Minibinder variants against the LtfC/p132/Gp6 beta-sandwich domain-containing protein

The target was the LtfC/p132/Gp6 beta-sandwich domain-containing protein, or one domain of it.

Target sequence: MAVSLKKKVQNFTIDQGATFEKTIGAENSSSAAVTISSGTVAGGIIKNFAYANTLQTFTTSLSGANCTFSLTATQTAALAEGKYYYSLTYTQSGGTVKERLAEGLITISPSAEIDNG

Starting binder sequence: SLADIMEFRREYQAFMRDLQAFANQIRQELRELRQERQRMRQQGQQNAEQEELEREIAQAEQNLAELEDFMKEQERGYRAAMAKRMAALAAQ

Co-folded model of the target and the binder:
């Protein structure tokens, strides 16, 4: 069956140098949960498309309809203060069908005692 | 090559279409929140529910402004990169 996901739009603020982890649930257009654990999810963070290399790649873990995605403290420390775009893309098991699971903006914020690098 | 330049443009256009869809979702949310605010004002409500709605509106407005600024940043980078690619093509 072709999966038709309702793309989730979520923004996050991450303190530079802090571990980041979030879980989102895949849903179809009727808000019903969609099992994605048989496929894969991949995603990353870019600063500017024109100079685009993925700056950091999320670690992802799938369970049922849930995707947990994370960055280590080392990864978030490597991102300068500012705004970034992220996306998560789902690929069906054994297939060529890819769908956007989520996207949004990430703001990397320094703590009160972190130097801006 | 010209083919590389055209592919770069197509990829950028697809990226910006995704960002526009993102912005349109926020705009739709904002329209709905503003309509609810107008209904509350017409019914004379001035309570914690109205205050929470005002905060939600302000947050959505800020989210949209930040996305629009980010999109302008992308556009500037794209135009600079495209100009470089076009100049390099013309030099060959």
């Amino acid at each position: 069956m072709a999966v038709s996901l309702k793309k989730k739009v979520q923004n996050f603020t991450i303190d530079q140098g802090a571990t980041f982890e979030k879980t989102i649930g895949a849903e179809n257009s009727s808000s019903a949960a969609v099992t994605i654990s048989s496929g894969t999810v991949a995603g990353g963070i870019i600063k500017n498309f024109a100079y685009a290399n993925t700056l950091q790649t999320f670690t992802t873990s799938l369970s049922g309809a849930n995707c947990t995605f994370s960055l280590t403290a080392t990864q978030t420390a490597a991102l300068a203060e500012g705004k970034y775009y992220y996306s998560l893309t789902y690929t069906q098991s054994g297939g060529t069908v890819k769908e956007r699971l989520a996207e949004g903006l990430i703001t990397i914020s320094p703590s009160a005692e972190i130097d801006n690098g | 090559s010209l083919a590389d330049i055209m592919e770069f443009r197509r990829e950028y256009q697809a990226f910006m279409r995704d960002l526009q869809a993102f912005a349109n979702q926020i705009r739709q949310e904002l329209r709905e929140l503003r309509q609810e605010r107008q209904r509350m004002r017409q019914q004379g409500q001035q309570n914690a529910e109205q205050e929470e709605l005002e905060r939600e509106i302000a947050q959505a407005e800020q989210n949209l402004a930040e996305l629009e600024d980010f999109m302008k940043e992308q556009e500037r980078g794209y135009r600079a990169a495209m100009a470089k690619r076009m100049a390099a093509l013309a030099a060959q």

All structures and outcomes described here were computed predictions, and none was tested experimentally.

The first step was Phe22→Asn, in helix 1 of the starting binder, where the ring lay against target Val9, Glu103 and Gly104. Set against the start, the variant showed superior predicted binding and became the template, the design on which further mutations were made. Asn22 still touched target Val9 and hydrogen-bonded to Glu103, suggesting that an amide suited this partly polar patch in this setting.

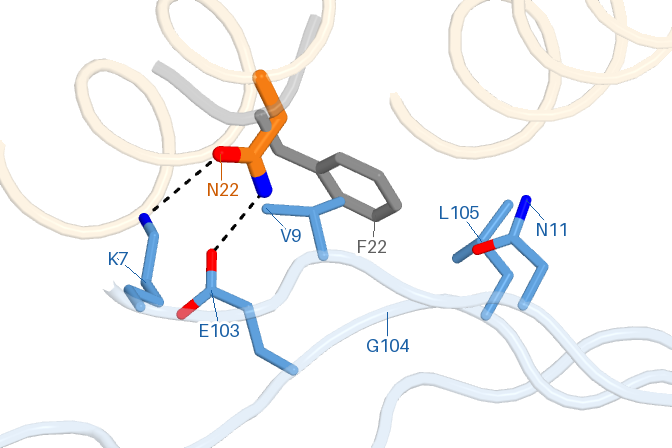
Phe22→Asn near target Val9, Glu103 and Gly104, with the old side chain gray, the new one orange and target residues blue. Only one of the repeated predictions is pictured each time, with dashes for its possible hydrogen bonds; the text goes by what most predictions agree on, which may be fewer bonds.

Asp18→Asn replaced an acid that formed a salt bridge with target Lys7 but sat close to target Glu103. So mutated, the binder was predicted to bind more strongly, and it became the template. Asn18 hydrogen-bonded to both residues, probably relieving charge repulsion while keeping a polar link.

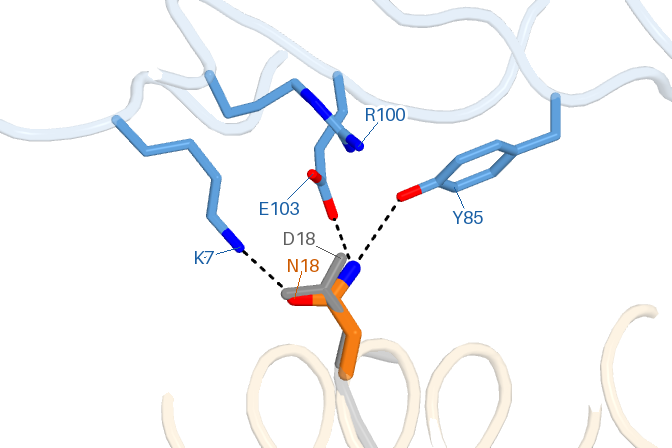
Asp18→Asn near target Lys7 and Glu103.

Phe8→His + Ala21→Arg + Asn22→Phe + Gln25→Glu all fell in helix 1. Phe8 had touched target Ala50, Asn22 had contacted target Lys7, Val9 and Glu103, and the other two had no steady partners. This binder outperformed the template in the predictions and replaced it. In a shifted pose, Phe22 nestled against target Val9, Tyr85, Glu103 and Gly104, while His8 grazed target Phe49. Arg21 paired with target Glu103 and Glu25 with target Lys7, although both also neared like charges. Salt bridges beside a packed ring may have helped, but this step alone could not apportion credit.

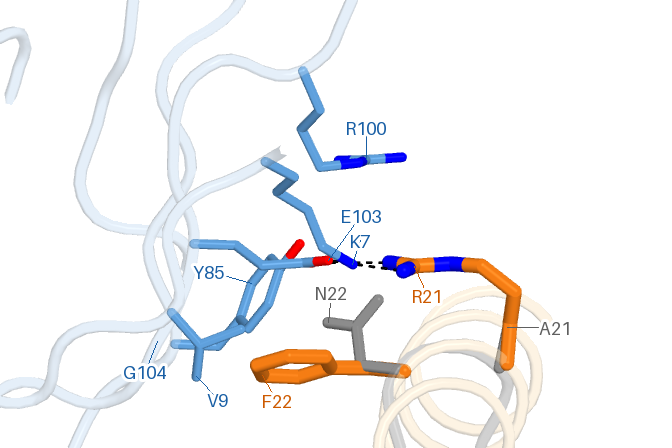
Asn22→Phe and Ala21→Arg near target Val9, Tyr85, Arg100 and Glu103, with the old binder laid onto the new pose.

Phe15→Tyr + Asn18→Val + Leu19→Ile + Phe70→Tyr changed residues that all touched target Tyr85, Asn18 now through a hydrogen bond. Phe15 also met target Ile46, and Phe70, in helix 2, met target Lys83, Tyr84 and Leu105. Computed binding was inferior to that of the template, which was kept. Both tyrosines hydrogen-bonded to the target backbone, and Val18 and Ile19 rested on target Tyr85. Burying hydroxyls or losing the Asn18 bond may have outweighed the gains.

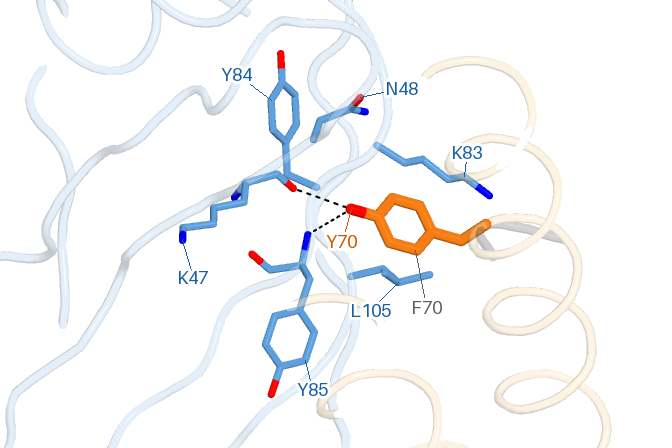
Phe70→Tyr near target Lys47, Lys83, Tyr84, Tyr85 and Leu105.

Gln74→Thr shortened a helix 2 residue that lay against target Asn48 and hydrogen-bonded to the backbone of target Phe49. With this mutation the binder was expected to bind about as strongly, and the template stayed. Thr74 packed against target Phe49, perhaps offsetting the lost bond.

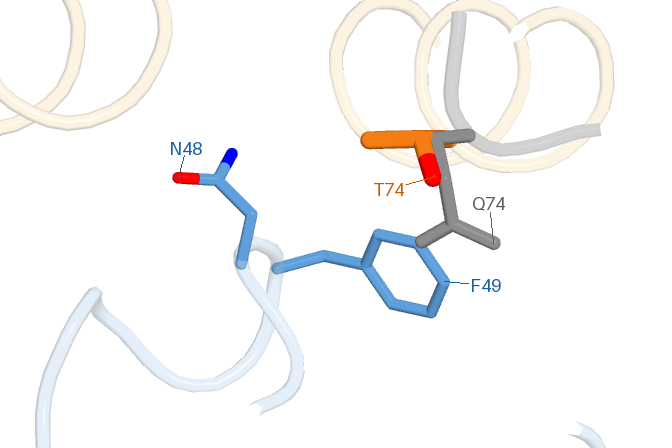
Gln74→Thr near target Asn48 and Phe49.

Asn18→Glu replaced the amide bonded to target Tyr85. The modelled binder performed like the template and was not adopted. Glu18 formed a salt bridge with target Arg100 but approached target Glu103, so attraction and repulsion may have cancelled.

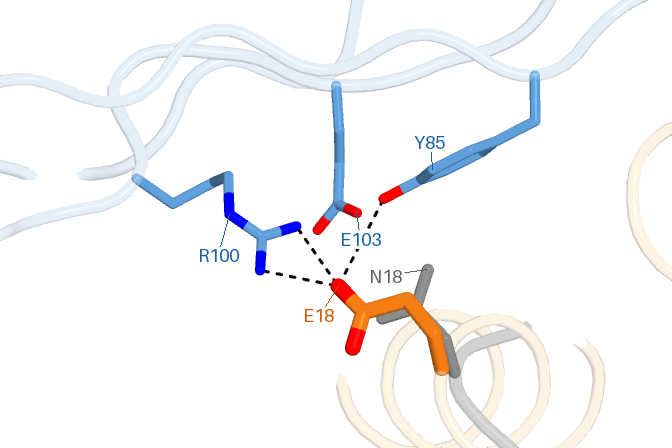
Asn18→Glu near target Tyr85, Arg100 and Glu103.

Phe22→Asn was tried again, now on a ring touching target Tyr85 as well as Val9, Glu103 and Gly104. Compared with the template, predicted binding was inferior, and the ring was retained. Asn22 hydrogen-bonded to target Lys7 and Glu103, but the pose moved and binder Arg21 and Glu25 lost their salt bridges. The preference at position 22 apparently depended on its neighbors, with the ring supporting a pose in which those charges could pair.

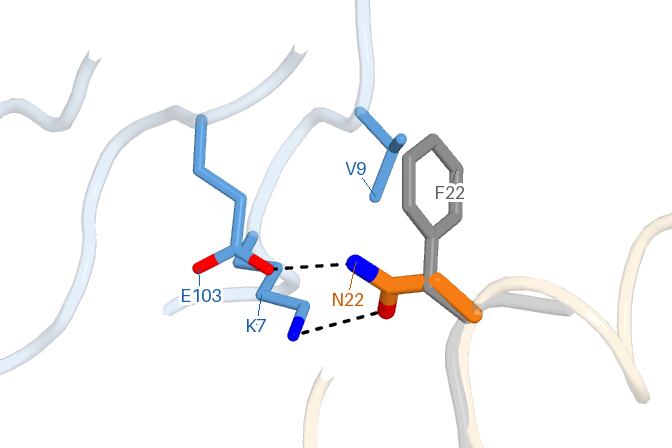
Phe22→Asn near target Lys7, Val9 and Glu103, with the old binder laid onto the new pose.

Gly77→Met added a side chain where helix 2 only brushed target Phe49. The mutated binder was predicted to bind about as strongly and was set aside. Met77 merely skimmed target Asn48 and Phe49, probably burying too little surface to matter.

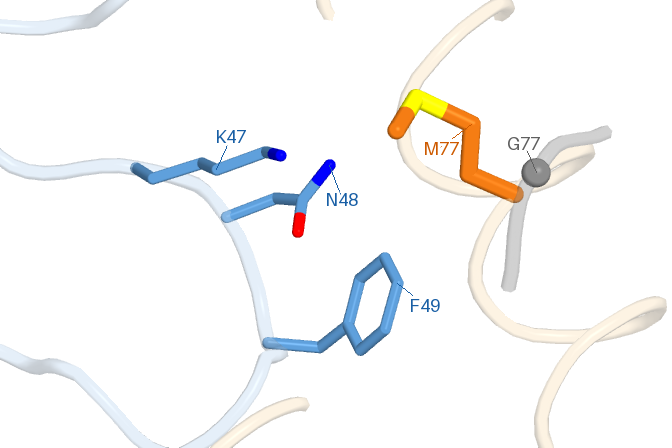
Gly77→Met near target Lys47, Asn48 and Phe49.

Phe22→Lys put a charge in place of the ring seated on target Val9, Tyr85, Glu103 and Gly104. This binder greatly underperformed the template in the predictions and was dropped. It could not be placed reliably on the target, so its contacts were unknown. A flexible cation plausibly fitted poorly in a partly nonpolar site near target Lys7.

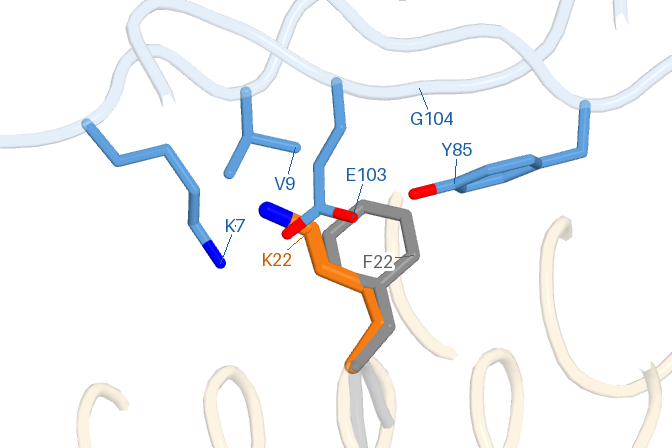
Phe22→Lys near target Lys7, Val9, Tyr85 and Glu103, with the variant laid onto the earlier design's pose.

Gln74→Phe replaced the side chain that met target Asn48 and the Phe49 backbone. Against the template, its computed binding was inferior, and glutamine stayed. Phe74 lay only against target Asn48. Since threonine had been tolerated without the hydrogen bond, the likely cost was losing that bond without gaining packing on target Phe49.

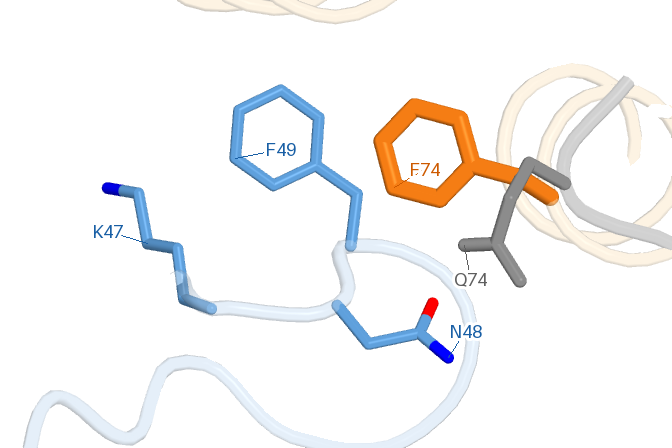
Gln74→Phe near target Lys47, Asn48 and Phe49.

His8→Phe + Asn18→Glu + Phe22→Asp + Gln74→Thr altered two residues touching target Phe49, at positions 8 and 74, and two touching target Tyr85. So changed, the binder was expected to bind far less strongly and was discarded. Phe8 and Thr74 rested on target Phe49. Both new acids paired with target Lys7 but crowded target Glu103, which lost its salt bridge to binder Arg21. Glu18 and Thr74 had each been tolerated alone, so Asp22 or the accumulated negative charge was a plausible, unproven cause.

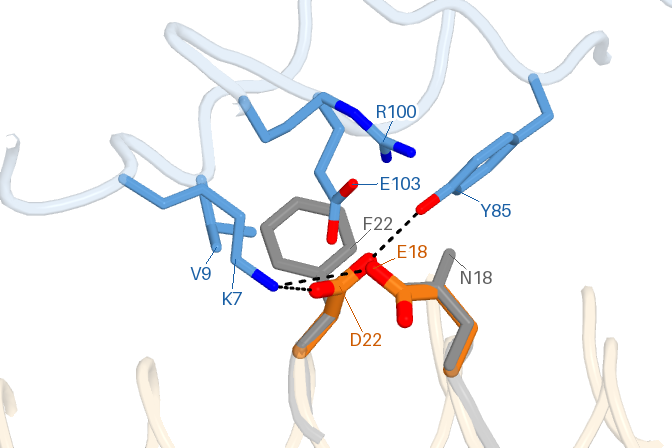
Phe22→Asp and Asn18→Glu near target Lys7, Tyr85, Arg100 and Glu103, with the old binder laid onto the new pose.

Next came His8→Phe + Asn18→Glu + Asn47→Gly + Gln50→Leu. His8 had grazed target Phe49 and Asn18 had bonded to target Tyr85, while binder Asn47, in the loop, and Gln50, in helix 2, had no steady contacts. The modelled binder fell far short of the template and was not kept. Phe8 met target Phe49 and Ala50, Glu18 paired with target Arg100, and the other two remained unengaged. These contacts did not explain the loss.

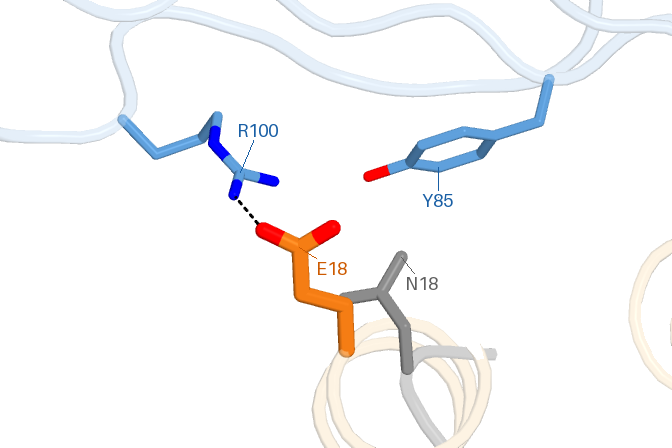
Asn18→Glu near target Tyr85 and Arg100.

His8→Val + Phe22→Lys + Asn63→Tyr + Phe70→Ile replaced two rings on target Tyr85, along with His8 beside target Phe49 and Asn63 on target Val9. Predicted binding was far inferior to the template's, and the variant was dropped. No reliable pose emerged. Lys22 had caused a large loss alone and could have sufficed here, leaving the other mutations unjudged.

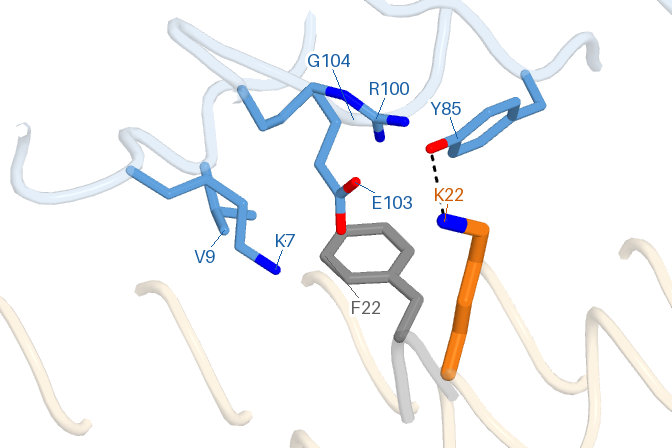
Phe22→Lys near target Lys7, Val9, Tyr85 and Glu103.

Arg85→Lys changed a binder residue in helix 2 with no lasting target contact. With it, the binder was computed to bind about as strongly, and the template stood. Lys85 also found no partner, as seemed reasonable for a charge-preserving swap outside the interface.

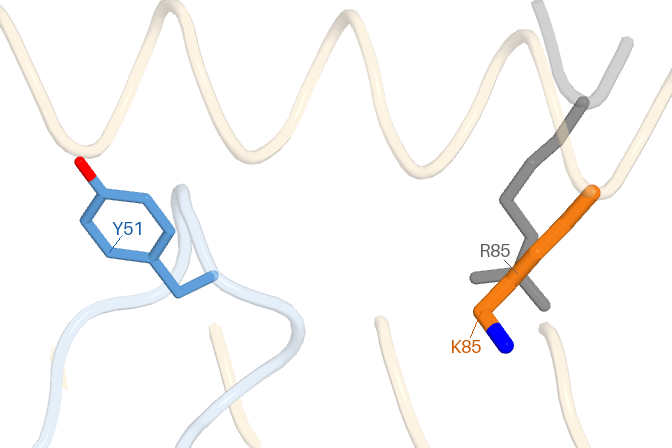
Binder Arg85→Lys with target Tyr51.

Leu19→Lys replaced a helix 1 hydrophobe resting on target Tyr85. The binder bearing it greatly underperformed the template in the predictions and was rejected. Lys19 still lay on that ring, but binder Asn18 lost its hydrogen bond to it. Partly burying a charge in this nonpolar contact was the likely penalty.

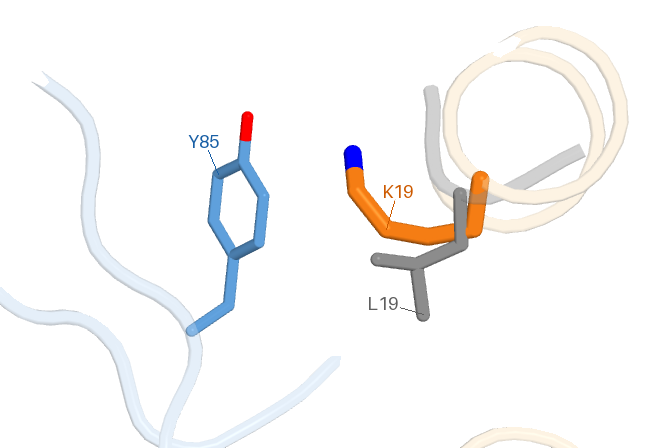
Leu19→Lys near target Tyr85.

His8→Asp + Leu19→Met + Glu66→Ser + Phe70→Val spanned both helices. His8 had brushed target Phe49, Leu19 had touched target Tyr85, Glu66 had hydrogen-bonded to target Asn11, and Phe70 had covered target Lys83, Tyr84, Tyr85 and Leu105. Set against the template, the variant had far inferior modelled binding and was discarded. Asp8 and Ser66 hardly reached the target, Met19 kept its partner, and Val70 touched only target Lys83. Losing the broad aromatic contact probably mattered, though it was not tested alone.

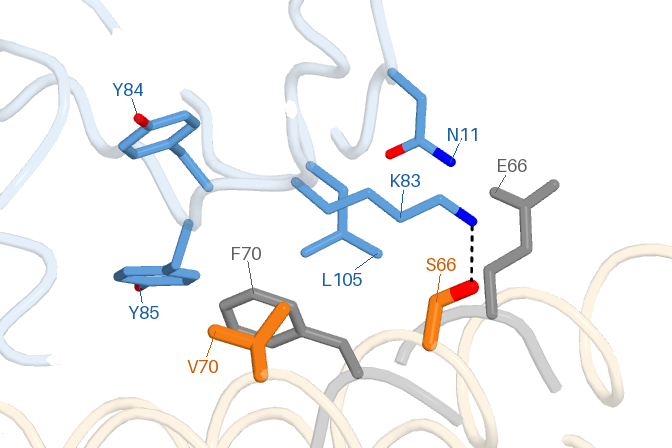
Phe70→Val and Glu66→Ser near target Asn11, Lys83, Tyr84, Tyr85 and Leu105.

Glu75→Arg reversed a helix 2 charge that had no steady target partner. The resulting binder was predicted to bind about as strongly and was not carried forward. Arg75 likewise made no lasting contact, which probably explained the tolerance.

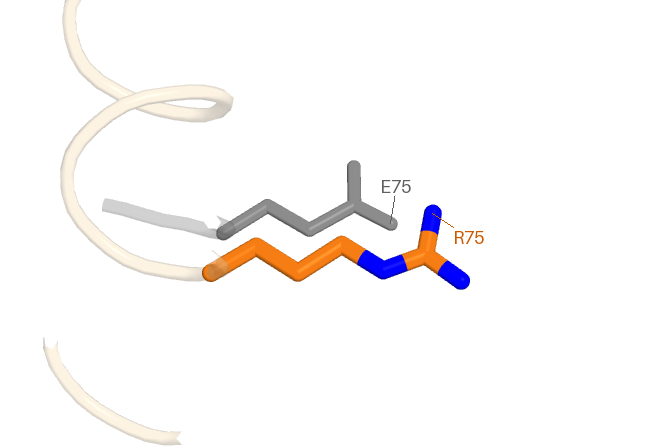
Glu75→Arg, with no target residue close enough to be drawn.

The best design overall was the template from the third step, with far better predicted binding than the start and a confidently modelled interface. Its net mutations were Phe8→His + Asp18→Asn + Ala21→Arg + Gln25→Glu.

Final binder sequence: SLADIMEHRREYQAFMRNLQRFANEIRQELRELRQERQRMRQQGQQNAEQEELEREIAQAEQNLAELEDFMKEQERGYRAAMAKRMAALAAQ

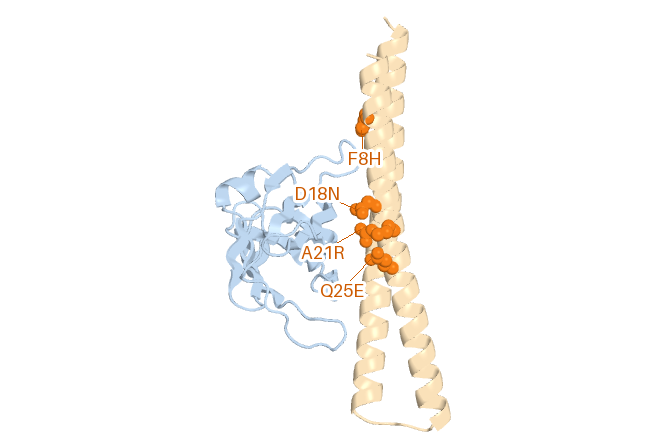
The final complex, with the target pale blue, the binder pale orange and side chains that differ from the start as orange spheres.

The predictions favored a binder that surrounded target Tyr85 with nonpolar side chains, namely Phe15, Leu19, Phe22 and Phe70, with the clearest evidence at positions 19 and 22. Phenylalanine was preferred at 22 in the design where Arg21 and Glu25 paired with target Glu103 and Lys7. Position 18 suited a neutral amide, although glutamate reaching target Arg100 was tolerated. At the target loop, binder Tyr12 and Tyr78 lay against target Phe49, and position 74 accepted glutamine or threonine, both of which engaged that residue. Single mutations at binder positions 75, 77 and 85 offered no gain. The predictions disfavored lysine at 19 or 22 and phenylalanine at 74, and, less certainly, a smaller side chain at 70 or additional acids clustered near target Glu103.